# How a nanobody reads an aromatic loop and an acidic helix on an M67 metallopeptidase

The target is an M67 family metallopeptidase from a *Gemmatimonadales* bacterium, and the chain used here may be one domain of it.

Target sequence: MTLRLPEELLGDIRRHGEGAYPAECCGILAGRVADAGVKEVARLGPAVNRRTDDPHRYLIAPDDLRRLERDLRLEGLEIVGYYHSHPDHPAVPSAFDTEHAWPWYSYLIVRVEQGRGLEAASWTLDDEQPLMRPESLEVLSEV

The binder is a nanobody of 113 residues, numbered like the target: sequentially along the chain shown.

Starting design: DVQLVESGGGLVQPGGSLRLSCAASESIFSGGPMAWYRQGPGEQRELVAVIISSGRTIYADSVKGRFTISRDNAKNMVYLLMSNLRPEDTAVYYCNRGRSGPWGQGTQVTVSS

In silico complex, binder last:
């Protein structure tokens, strides 16, 4: 599977992680699903807070989430995944990330080392095993 | 809090059909995915089907073309219509959002002649 991400949006994600450092940032990936299930990120959704006790329940009210999804649908978009930063840790899922991942969604992790945004990696929950699998990340150049 | 109740399982002959239901609390149901998993004897729980809030569906290869997942957001219900059932579909079926708990009790599906 592949996550396609415009370079400009990856830059925005890095800046978000740098601004939150040394705390984690997180947010929403909105886009389209192309042939063969390739996810094409078209824009970022609003920043969200991860709950340490239930990351499936981001601190976004259910009505706000319904409104976001309605607005995305009007643009022909949907939530295709989430991103978060790892301050001073590799861009690999923690046990907590793996335990609380949802099937199908892409999970983009950005390493922020000493306040600088570095590499990003995308991950998906395995269909059979309780582990995250690397997803191909295709960064699209600006024209 | 989280509450998941599966129902609709039973004994059915090969080639038969069943419709499973899952009632979920509104806090689970709003805005997130719902999925069906199954666990056969001595096996790990495996993903069967996913429906995300946009209505997009994803199926395991073993059930593609035979099973249909659907959701009713007004009733906080998710369904699994199982057609052309085979003995290897025998399992306890669970609904959830991800692989973490809490889990419901599940509903037993037995496909036997």
């Amino acid at each position: 599977m592949t996550l396609r991400l415009p370079e400009e949006l990856l830059g925005d994600i890095r800046r978000h992680g740098e601004g939150a450092y040394p705390a984690e940032c997180c947010g929403i990936l909105a886009g389209r699903v192309a042939d063969a299930g390739v996810k094409e990120v078209a824009r970022l959704g609003p920043a969200v807070n991860r709950r340490t006790d239930d990351p499936h329940r981001y601190l976004i009210a259910p009505d706000d989430l319904r409104r976001l999804e309605r607005d995305l649908r009007l643009e022909g978009l949907e939530i295709v995944g989430y991103y978060h930063s790892h301050p001073d840790h590799p861009a690999v899922p923690s046990a907590f990330d793996t335990e609380h991942a949802w099937p199908w969604y892409s999970y983009l992790i950005v390493r922020v080392e000493q306040g600088r945004g570095l590499e990003a990696a995308s991950w998906t929950l395995d269909d059979e095993q309780p582990l995250m699998r690397p997803e191909s990340l295709e960064v699209l150049s600006e024209v | 809090d989280v509450q998941l109740v599966e129902s609709g399982g039973g004994l059915v002959q090969p080639g038969g059909s069943l419709r499973l239901s899952c009632a979920a609390s509104e806090s689970i149901f709003s805005g997130g995915p719902m999925a069906w998993y199954r666990q056969g004897p001595g096996e790990q729980r495996e993903l069967v089907a996913v429906i995300i809030s946009s209505g997009r569906t994803i199926y395991a290869d073993s059930v593609k073309g035979r099973f249909t997942i659907s959701r009713d957001n007004a009733k906080n219900m998710v369904y699994l219509l199982m057609s052309n059932l085979r003995p290897e579909d025998t399992a306890v079926y669970y609904c959830n959002r991800g692989r973490s708990g809490p889990w419901g009790q599940g509903t037993q599906v037995t496909v036997s002649s």

All the structures here are models, and each verdict on binding comes from a computed interface score, not from an experiment.

In the starting pose, the binder sits over two kinds of surface. One is a target loop rich in bulky side chains: Trp102, Pro103, Trp104 and Tyr105. Binder residues Pro33 (CDR1), Val50, Ile52 and Ile58 (CDR2) and Leu47 (framework) pack against it. The other is acidic: Ser53 hydrogen-bonds to target Glu69, while Ser54 and Arg56 both engage target Glu78. Arg99 in CDR3 packs on target Leu125, and Ser30 in CDR1 on target Pro62. One awkward spot is framework Glu46, which lies close to target Glu128, a like charge.

## Round 1: S54R + R56G

Both replacements fall in CDR2. Ser54 hydrogen-bonds to target Glu78. Arg56 forms a salt bridge with the same glutamate and packs on target Val33 and Trp104.

If S54R + R56G is applied to the binder, predicted binding will go down sharply, so the starting design stands. The model cannot place this variant reliably, which leaves no new contacts to read. A likely reason is that glycine has neither the charge nor the bulk of Arg56, and that the new arginine at 54 does not make up for it.

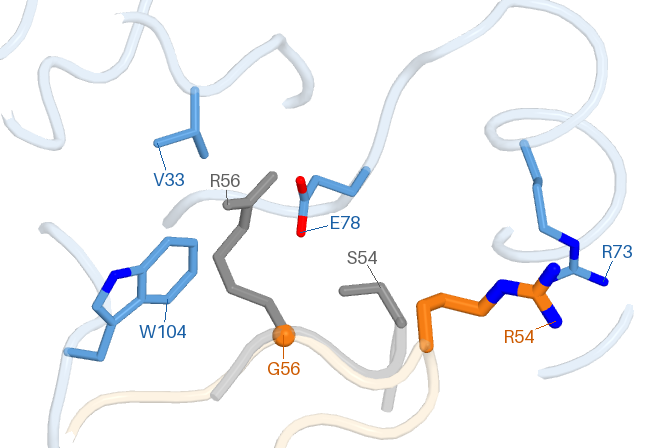
S54R + R56G, laid onto the earlier design's pose, near target residues Val33, Arg73, Glu78 and Trp104; old side chains are gray, new ones orange and the target's residues blue. These views use one predicted model apiece and draw its polar contacts as dashes; a bond that most other predictions lack is treated as absent in the text.

## Round 2: G98S + R99K

These are CDR3 replacements on the starting design. Gly98 lies near target Ala101, Trp102 and Pro103 without firm contact, and Arg99 packs on target Leu125.

Predicted binding of the binder after G98S + R99K is on par with that of the best design so far, and the pair is not kept. The pose shifts. Lys99 now hydrogen-bonds to the backbone of target Ala101 and packs on Trp102, and Ser30 reaches target Arg66. In exchange, Pro33 loses Tyr105 and Leu47 loses Pro103. The gains and losses may simply offset each other.

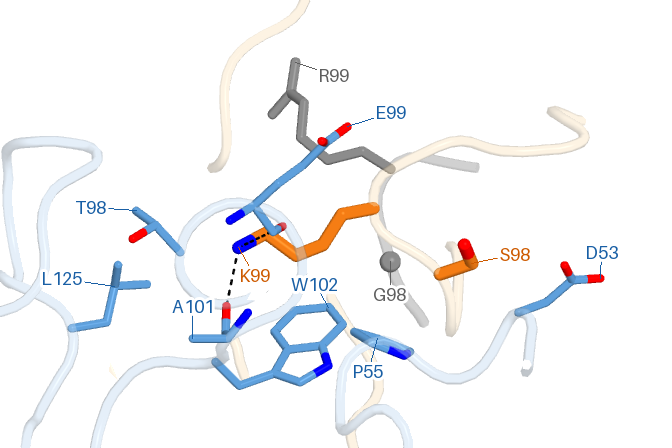
G98S + R99K, with the old binder laid onto the new pose, near target residues Ala101, Trp102 and Leu125.

## Round 3: I52T + R56S

Back on the starting design, Ile52 packs on target Trp104 and Tyr105, while Arg56 makes the Glu78 salt bridge and the Val33 and Trp104 packing described above.

Scoring I52T + R56S suggests much poorer predicted binding to the target, and the starting design still leads. Again there is no trustworthy pose. Both new side chains are smaller and the positive charge is gone, so lost packing and lost charge pairing are both plausible causes. This round cannot separate them.

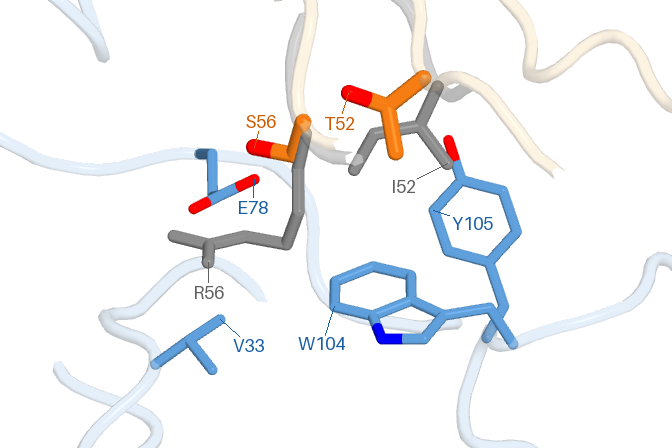
I52T + R56S, laid onto the earlier design's pose, near target residues Val33, Glu78, Trp104 and Tyr105.

## Round 4: G31Y

Gly31 sits in CDR1, near target Leu65 and Glu69 but with no side chain to offer them.

G31Y is predicted to be favorable for binding, and it is carried forward. Tyr31 packs on target Pro62, although Leu47 gives up its packing on Pro103. The probable benefit is a large aromatic side chain covering target surface that glycine leaves open.

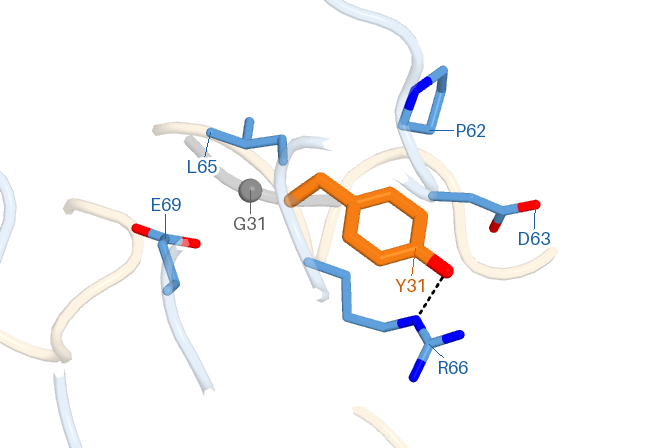
G31Y near target residues Pro62, Leu65, Arg66 and Glu69.

## Round 5: Y31R + P33V

With Tyr31 in place, both replacements are in CDR1. Tyr31 packs on target Pro62, and Pro33 packs on target Trp102.

Per the model, Y31R + P33V probably impairs recognition of the target, so Tyr31 and Pro33 stay. Yet the new contacts look rich. Arg31 forms a salt bridge with target Asp54, hydrogen-bonds to His56 and packs on Leu59. Val33 touches both Trp102 and Tyr105, Ser30 packs on Pro62, and Leu47 regains Pro103. The contacts do not explain the drop, a reminder that a longer list is not always a better interface.

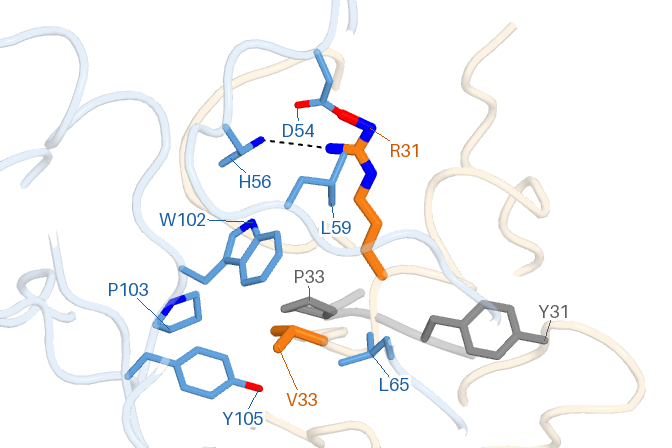
Y31R + P33V near target residues Asp54, His56, Leu59, Trp102 and Tyr105.

## Round 6: R56L

This round changes Arg56 alone, in the design carrying Tyr31. The arginine still pairs with target Glu78 and packs on Val33 and Trp104.

If R56L is applied to the binder, predicted binding will go down steeply, and Arg56 is retained. No reliable pose emerges. Leucine is greasy enough to pack against a tryptophan but carries no charge, so the lost pairing with Glu78 is the likeliest culprit.

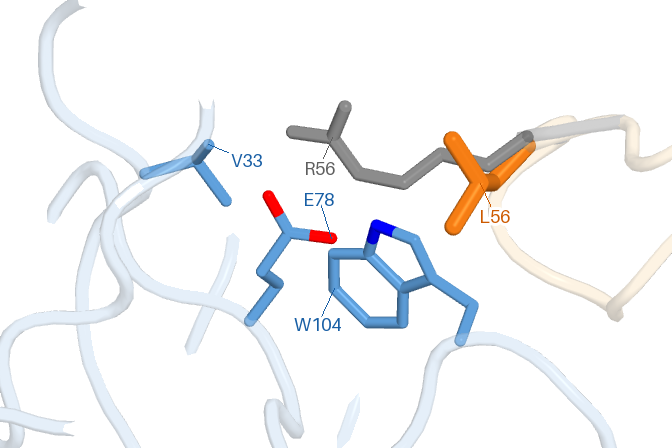
R56L, laid onto the earlier design's pose, near target residues Val33, Glu78 and Trp104.

## Round 7: Y31W

Here one aromatic replaces another at position 31, where tyrosine packs on target Pro62.

Predicted binding of the binder after Y31W is on par with that of the best design so far, which keeps its tyrosine. Trp31 makes only slight contact with target Leu65, and the Pro62 packing is gone. Both side chains are large and aromatic, which may be why the swap costs so little.

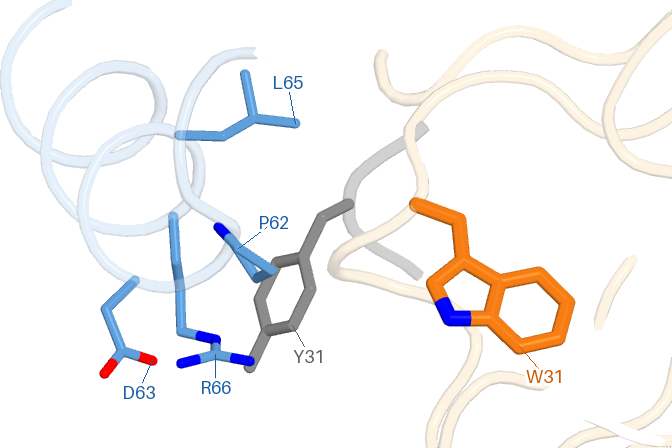
Y31W near target residues Pro62, Leu65 and Arg66.

## Round 8: S53R + S54R

These neighboring CDR2 serines each hydrogen-bond to an acidic target residue: Ser53 to Glu69, Ser54 to Glu78.

Scoring S53R + S54R suggests far poorer predicted binding to the target, and both serines remain. The variant has no dependable pose. On charge alone, arginines facing glutamates sound attractive. Size may be the problem, since two small side chains become two long ones side by side.

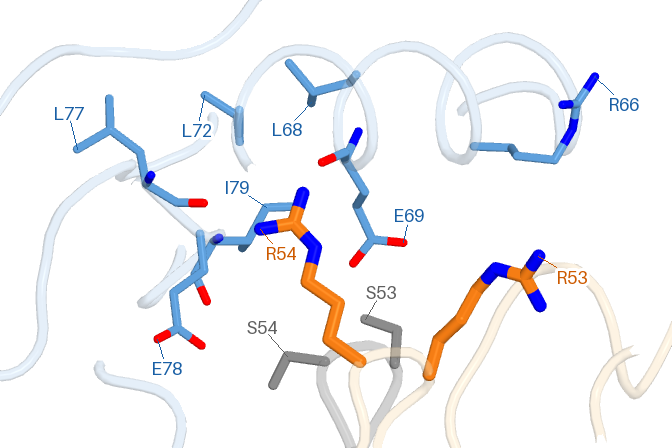
S53R + S54R, laid onto the earlier design's pose, near target residues Arg66, Glu69 and Glu78.

## Round 9: Y31G + R56S

One replacement returns position 31 to the original glycine, removing the packing on target Pro62. The other removes Arg56, with its Glu78 salt bridge and its packing on Val33 and Trp104.

Y31G + R56S is predicted to be strongly unfavorable for binding, and neither is adopted. The pose is again unreliable. The starting design, which has Gly31, does have a readable pose, so most of the damage probably traces to replacing arginine with a short, uncharged serine.

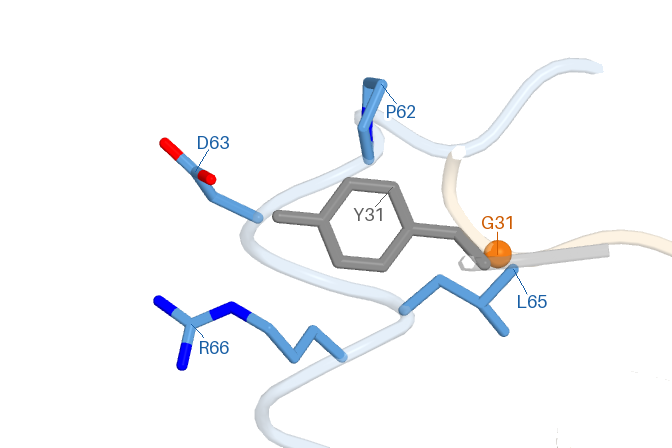
Y31G, laid onto the earlier design's pose, near target residues Pro62, Leu65 and Arg66.

## Round 10: R56M

Arg56 is changed alone once more, this time to methionine, with the same Glu78, Val33 and Trp104 contacts at stake.

Per the model, R56M probably impairs recognition of the target severely, so the arginine stays. There is no reliable pose to examine. Methionine is long and flexible but uncharged, which again points to the positive charge as the feature that matters.

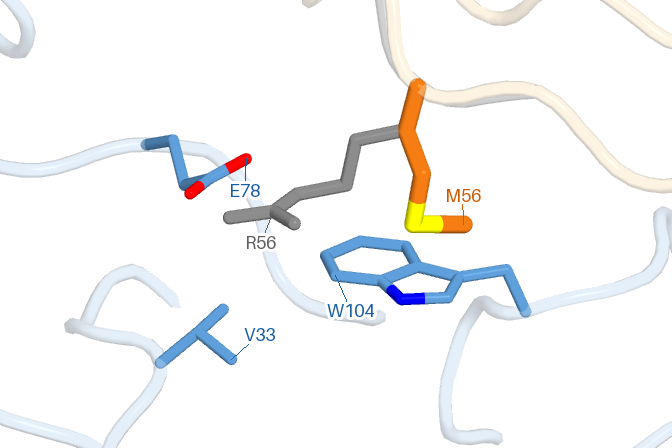
R56M, laid onto the earlier design's pose, near target residues Val33, Glu78 and Trp104.

## Round 11: I58L

Ile58, in CDR2, packs on target Pro103, Trp104 and Asp127.

If I58L is applied to the binder, predicted binding will go down, and isoleucine is kept. Leu58 holds on to Pro103 and Trp104 but loses Asp127, and nearby Ala60 loses its packing on Glu128. The two side chains are equally greasy and differ only in branching, so shape is the probable reason.

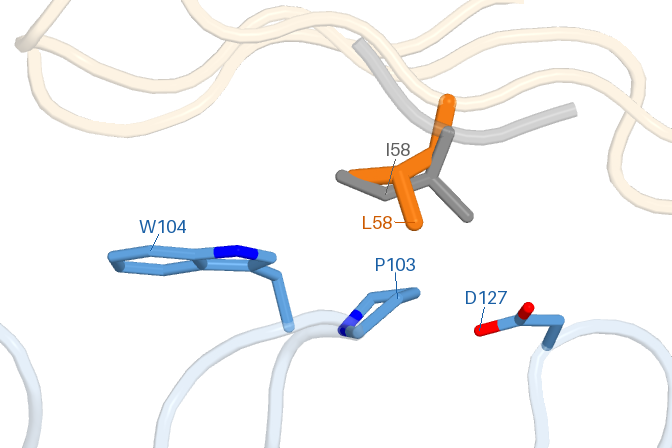
I58L near target residues Pro103, Trp104 and Asp127.

## Round 12: F29L + Y59N

Neither Phe29 (CDR1) nor Tyr59 (CDR2) has a steady contact with the target.

Predicted binding of the binder after F29L + Y59N is better than that of the best design so far, and both replacements are carried forward. Leu29 still touches nothing, and Asn59 only comes near target Asp127. Leu47 packs on Pro103 again, which may help. Against that, Glu46 and Asp61 now sit close to target Glu128 and Asp127, like charges in both cases. The contacts do not settle the matter, nor which replacement deserves the credit.

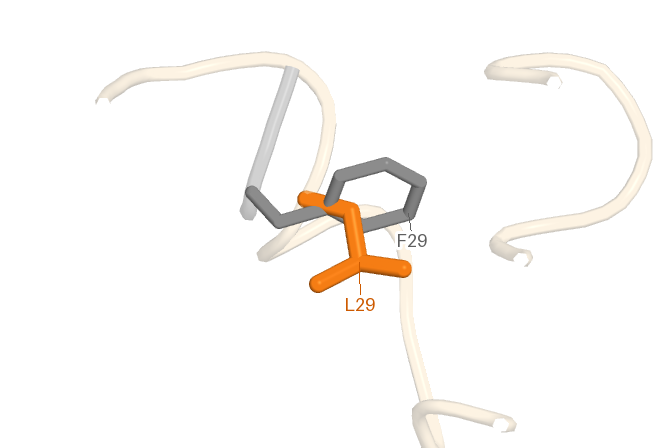
F29L, with no target residue close enough to be drawn.

## Round 13: I52T

The design now carries Tyr31, Leu29 and Asn59. Ile52 packs on target Trp104 and Tyr105, and here it is replaced on its own.

Scoring I52T suggests poorer predicted binding to the target, so isoleucine remains. Thr52 keeps Tyr105 but loses Trp104. The pose shifts: Pro33 gains Tyr105, Ser54 hydrogen-bonds to Glu78, and Arg99 hydrogen-bonds to the backbone of Ala101, while Tyr31 loses Arg66 and Ala60 loses Glu128. Threonine is smaller and more polar, a weaker partner for an aromatic pair.

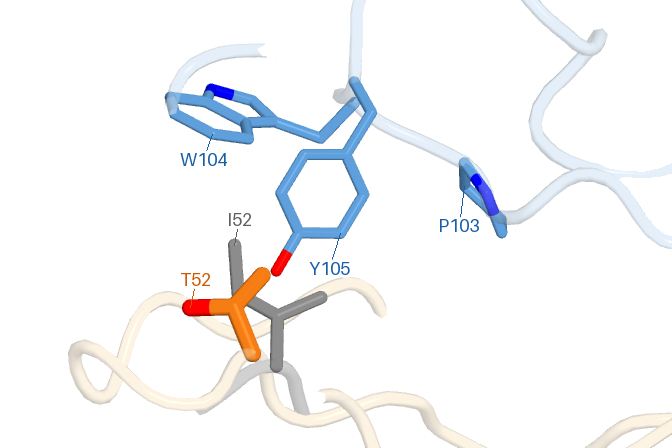
I52T near target residues Pro103, Trp104 and Tyr105.

## Round 14: I52L

The same isoleucine, with the same Trp104 and Tyr105 packing, now becomes leucine.

I52L is predicted to be favorable for binding, and it is carried forward. Leu52 packs on the same two target aromatics, so the contacts do not show where the gain arises. A subtly better fit of a side chain that stays fully hydrophobic is a reasonable guess.

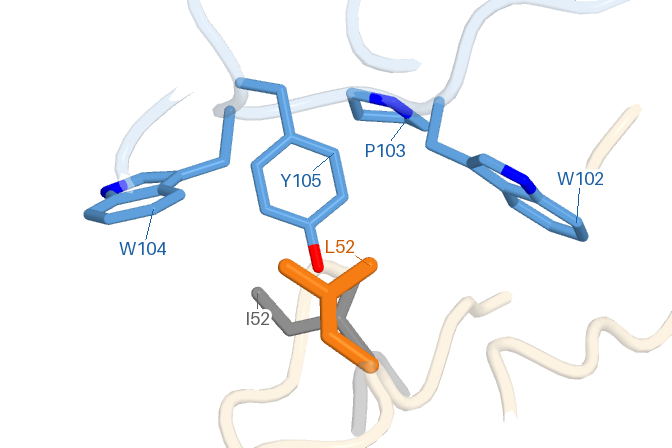
I52L near target residues Trp102, Pro103, Trp104 and Tyr105.

## Round 15: P33A + R97K

With Leu52 in place, Pro33 (CDR1) packs on target Trp102, and Arg97 (CDR3) makes only slight contact with the same tryptophan.

Per the model, P33A + R97K probably impairs recognition of the target, and neither is kept. Ala33 and Lys97 both stay near Trp102, but Arg99 loses its packing on target Pro130. Alanine offers Trp102 less surface than proline, which may contribute, though the two replacements cannot be told apart.

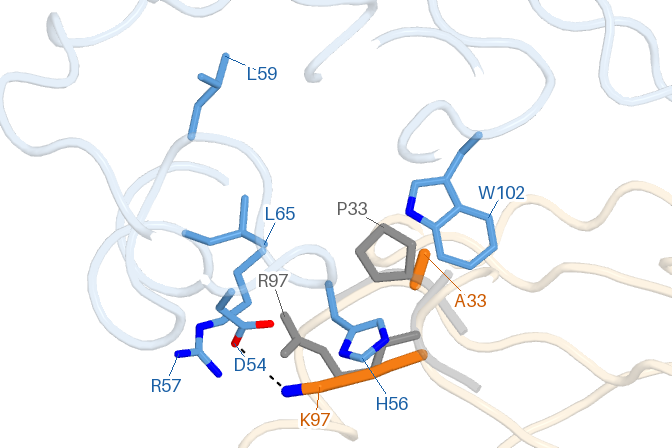
P33A + R97K near target residues Asp54, Leu65 and Trp102.

## Round 16: Y31Q + V50Y

Tyr31 now packs on target Leu65, Arg66 and Glu69 and hydrogen-bonds to Glu69. Val50 packs on target Trp102 and Pro103.

If Y31Q + V50Y is applied to the binder, predicted binding will go down heavily, and both are rejected. Gln31 hydrogen-bonds to Arg66 instead, and Tyr50 keeps Trp102 and Pro103. Arg56 gains Val33 and Arg99 gains Leu125, but Ala35 loses Trp102 and Ile58 loses Pro103. Glutamine's lack of an aromatic ring may matter, as may tyrosine's bulk at position 50; the pair leaves that open.

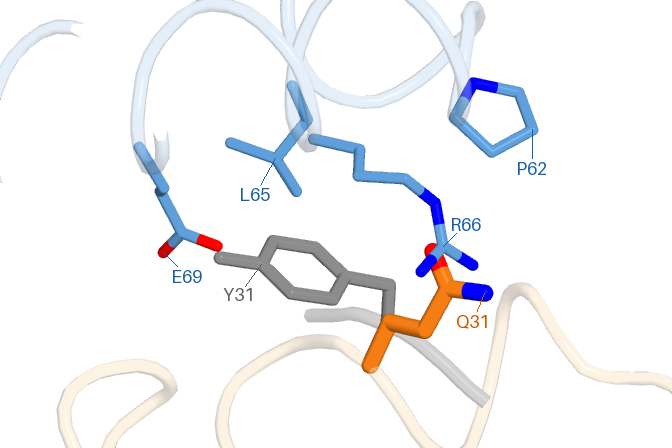
Y31Q near target residues Pro62, Leu65, Arg66 and Glu69.

## The final design

The best design overall is the one from round 14. It differs from the start by F29L, G31Y, I52L and Y59N, and its predicted binding is far better.

Final design: DVQLVESGGGLVQPGGSLRLSCAASESILSYGPMAWYRQGPGEQRELVAVILSSGRTINADSVKGRFTISRDNAKNMVYLLMSNLRPEDTAVYYCNRGRSGPWGQGTQVTVSS

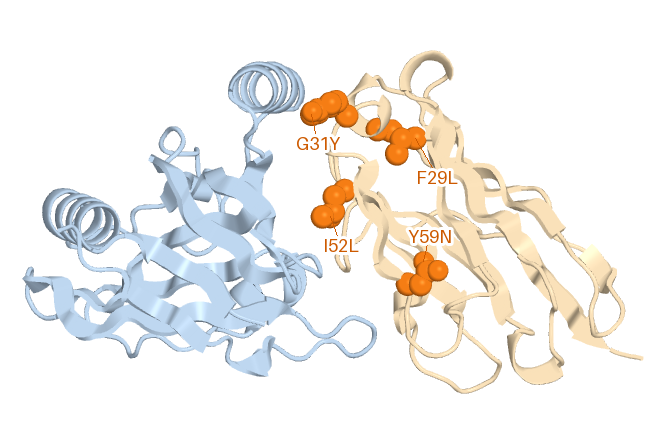
The whole final complex, with the target in pale blue, the binder in pale orange and the side chains that differ from the start as orange spheres.

## What this target wants from a binder

The predictions favor a greasy CDR2 face against the target's Trp102 to Tyr105 loop. Position 52 needs a purely hydrophobic side chain: leucine does best, isoleucine next, and threonine falls behind. Position 58 prefers isoleucine to leucine. Val50 and Pro33 also pack here, but they were changed only alongside other residues, so the case for keeping them is weaker.

Arg56 is the clearest requirement. In the final model it forms a salt bridge with target Glu78 and packs on Trp104. Leucine and methionine, each tried alone, are both predicted to be far worse, and every combination that removes the arginine fares just as badly. A positive charge seems to be needed, though lysine was never tested.

Position 31 favors a large aromatic over the target's Leu65, Arg66 and Glu69. Tyrosine beats glycine and tryptophan matches it, while arginine and glutamine appear only in weaker pairs.

Small serines at 53 and 54 look worth keeping, since swapping both for arginine is predicted to be very costly. Leu29 and Asn59 help as a pair, for reasons the contacts leave unclear. The acidic residues Glu46 and Asp61 still face target Glu128 and Asp127, an untested weak point. The predictions advise most strongly against giving up the charge at 56, and then against putting polarity at 52.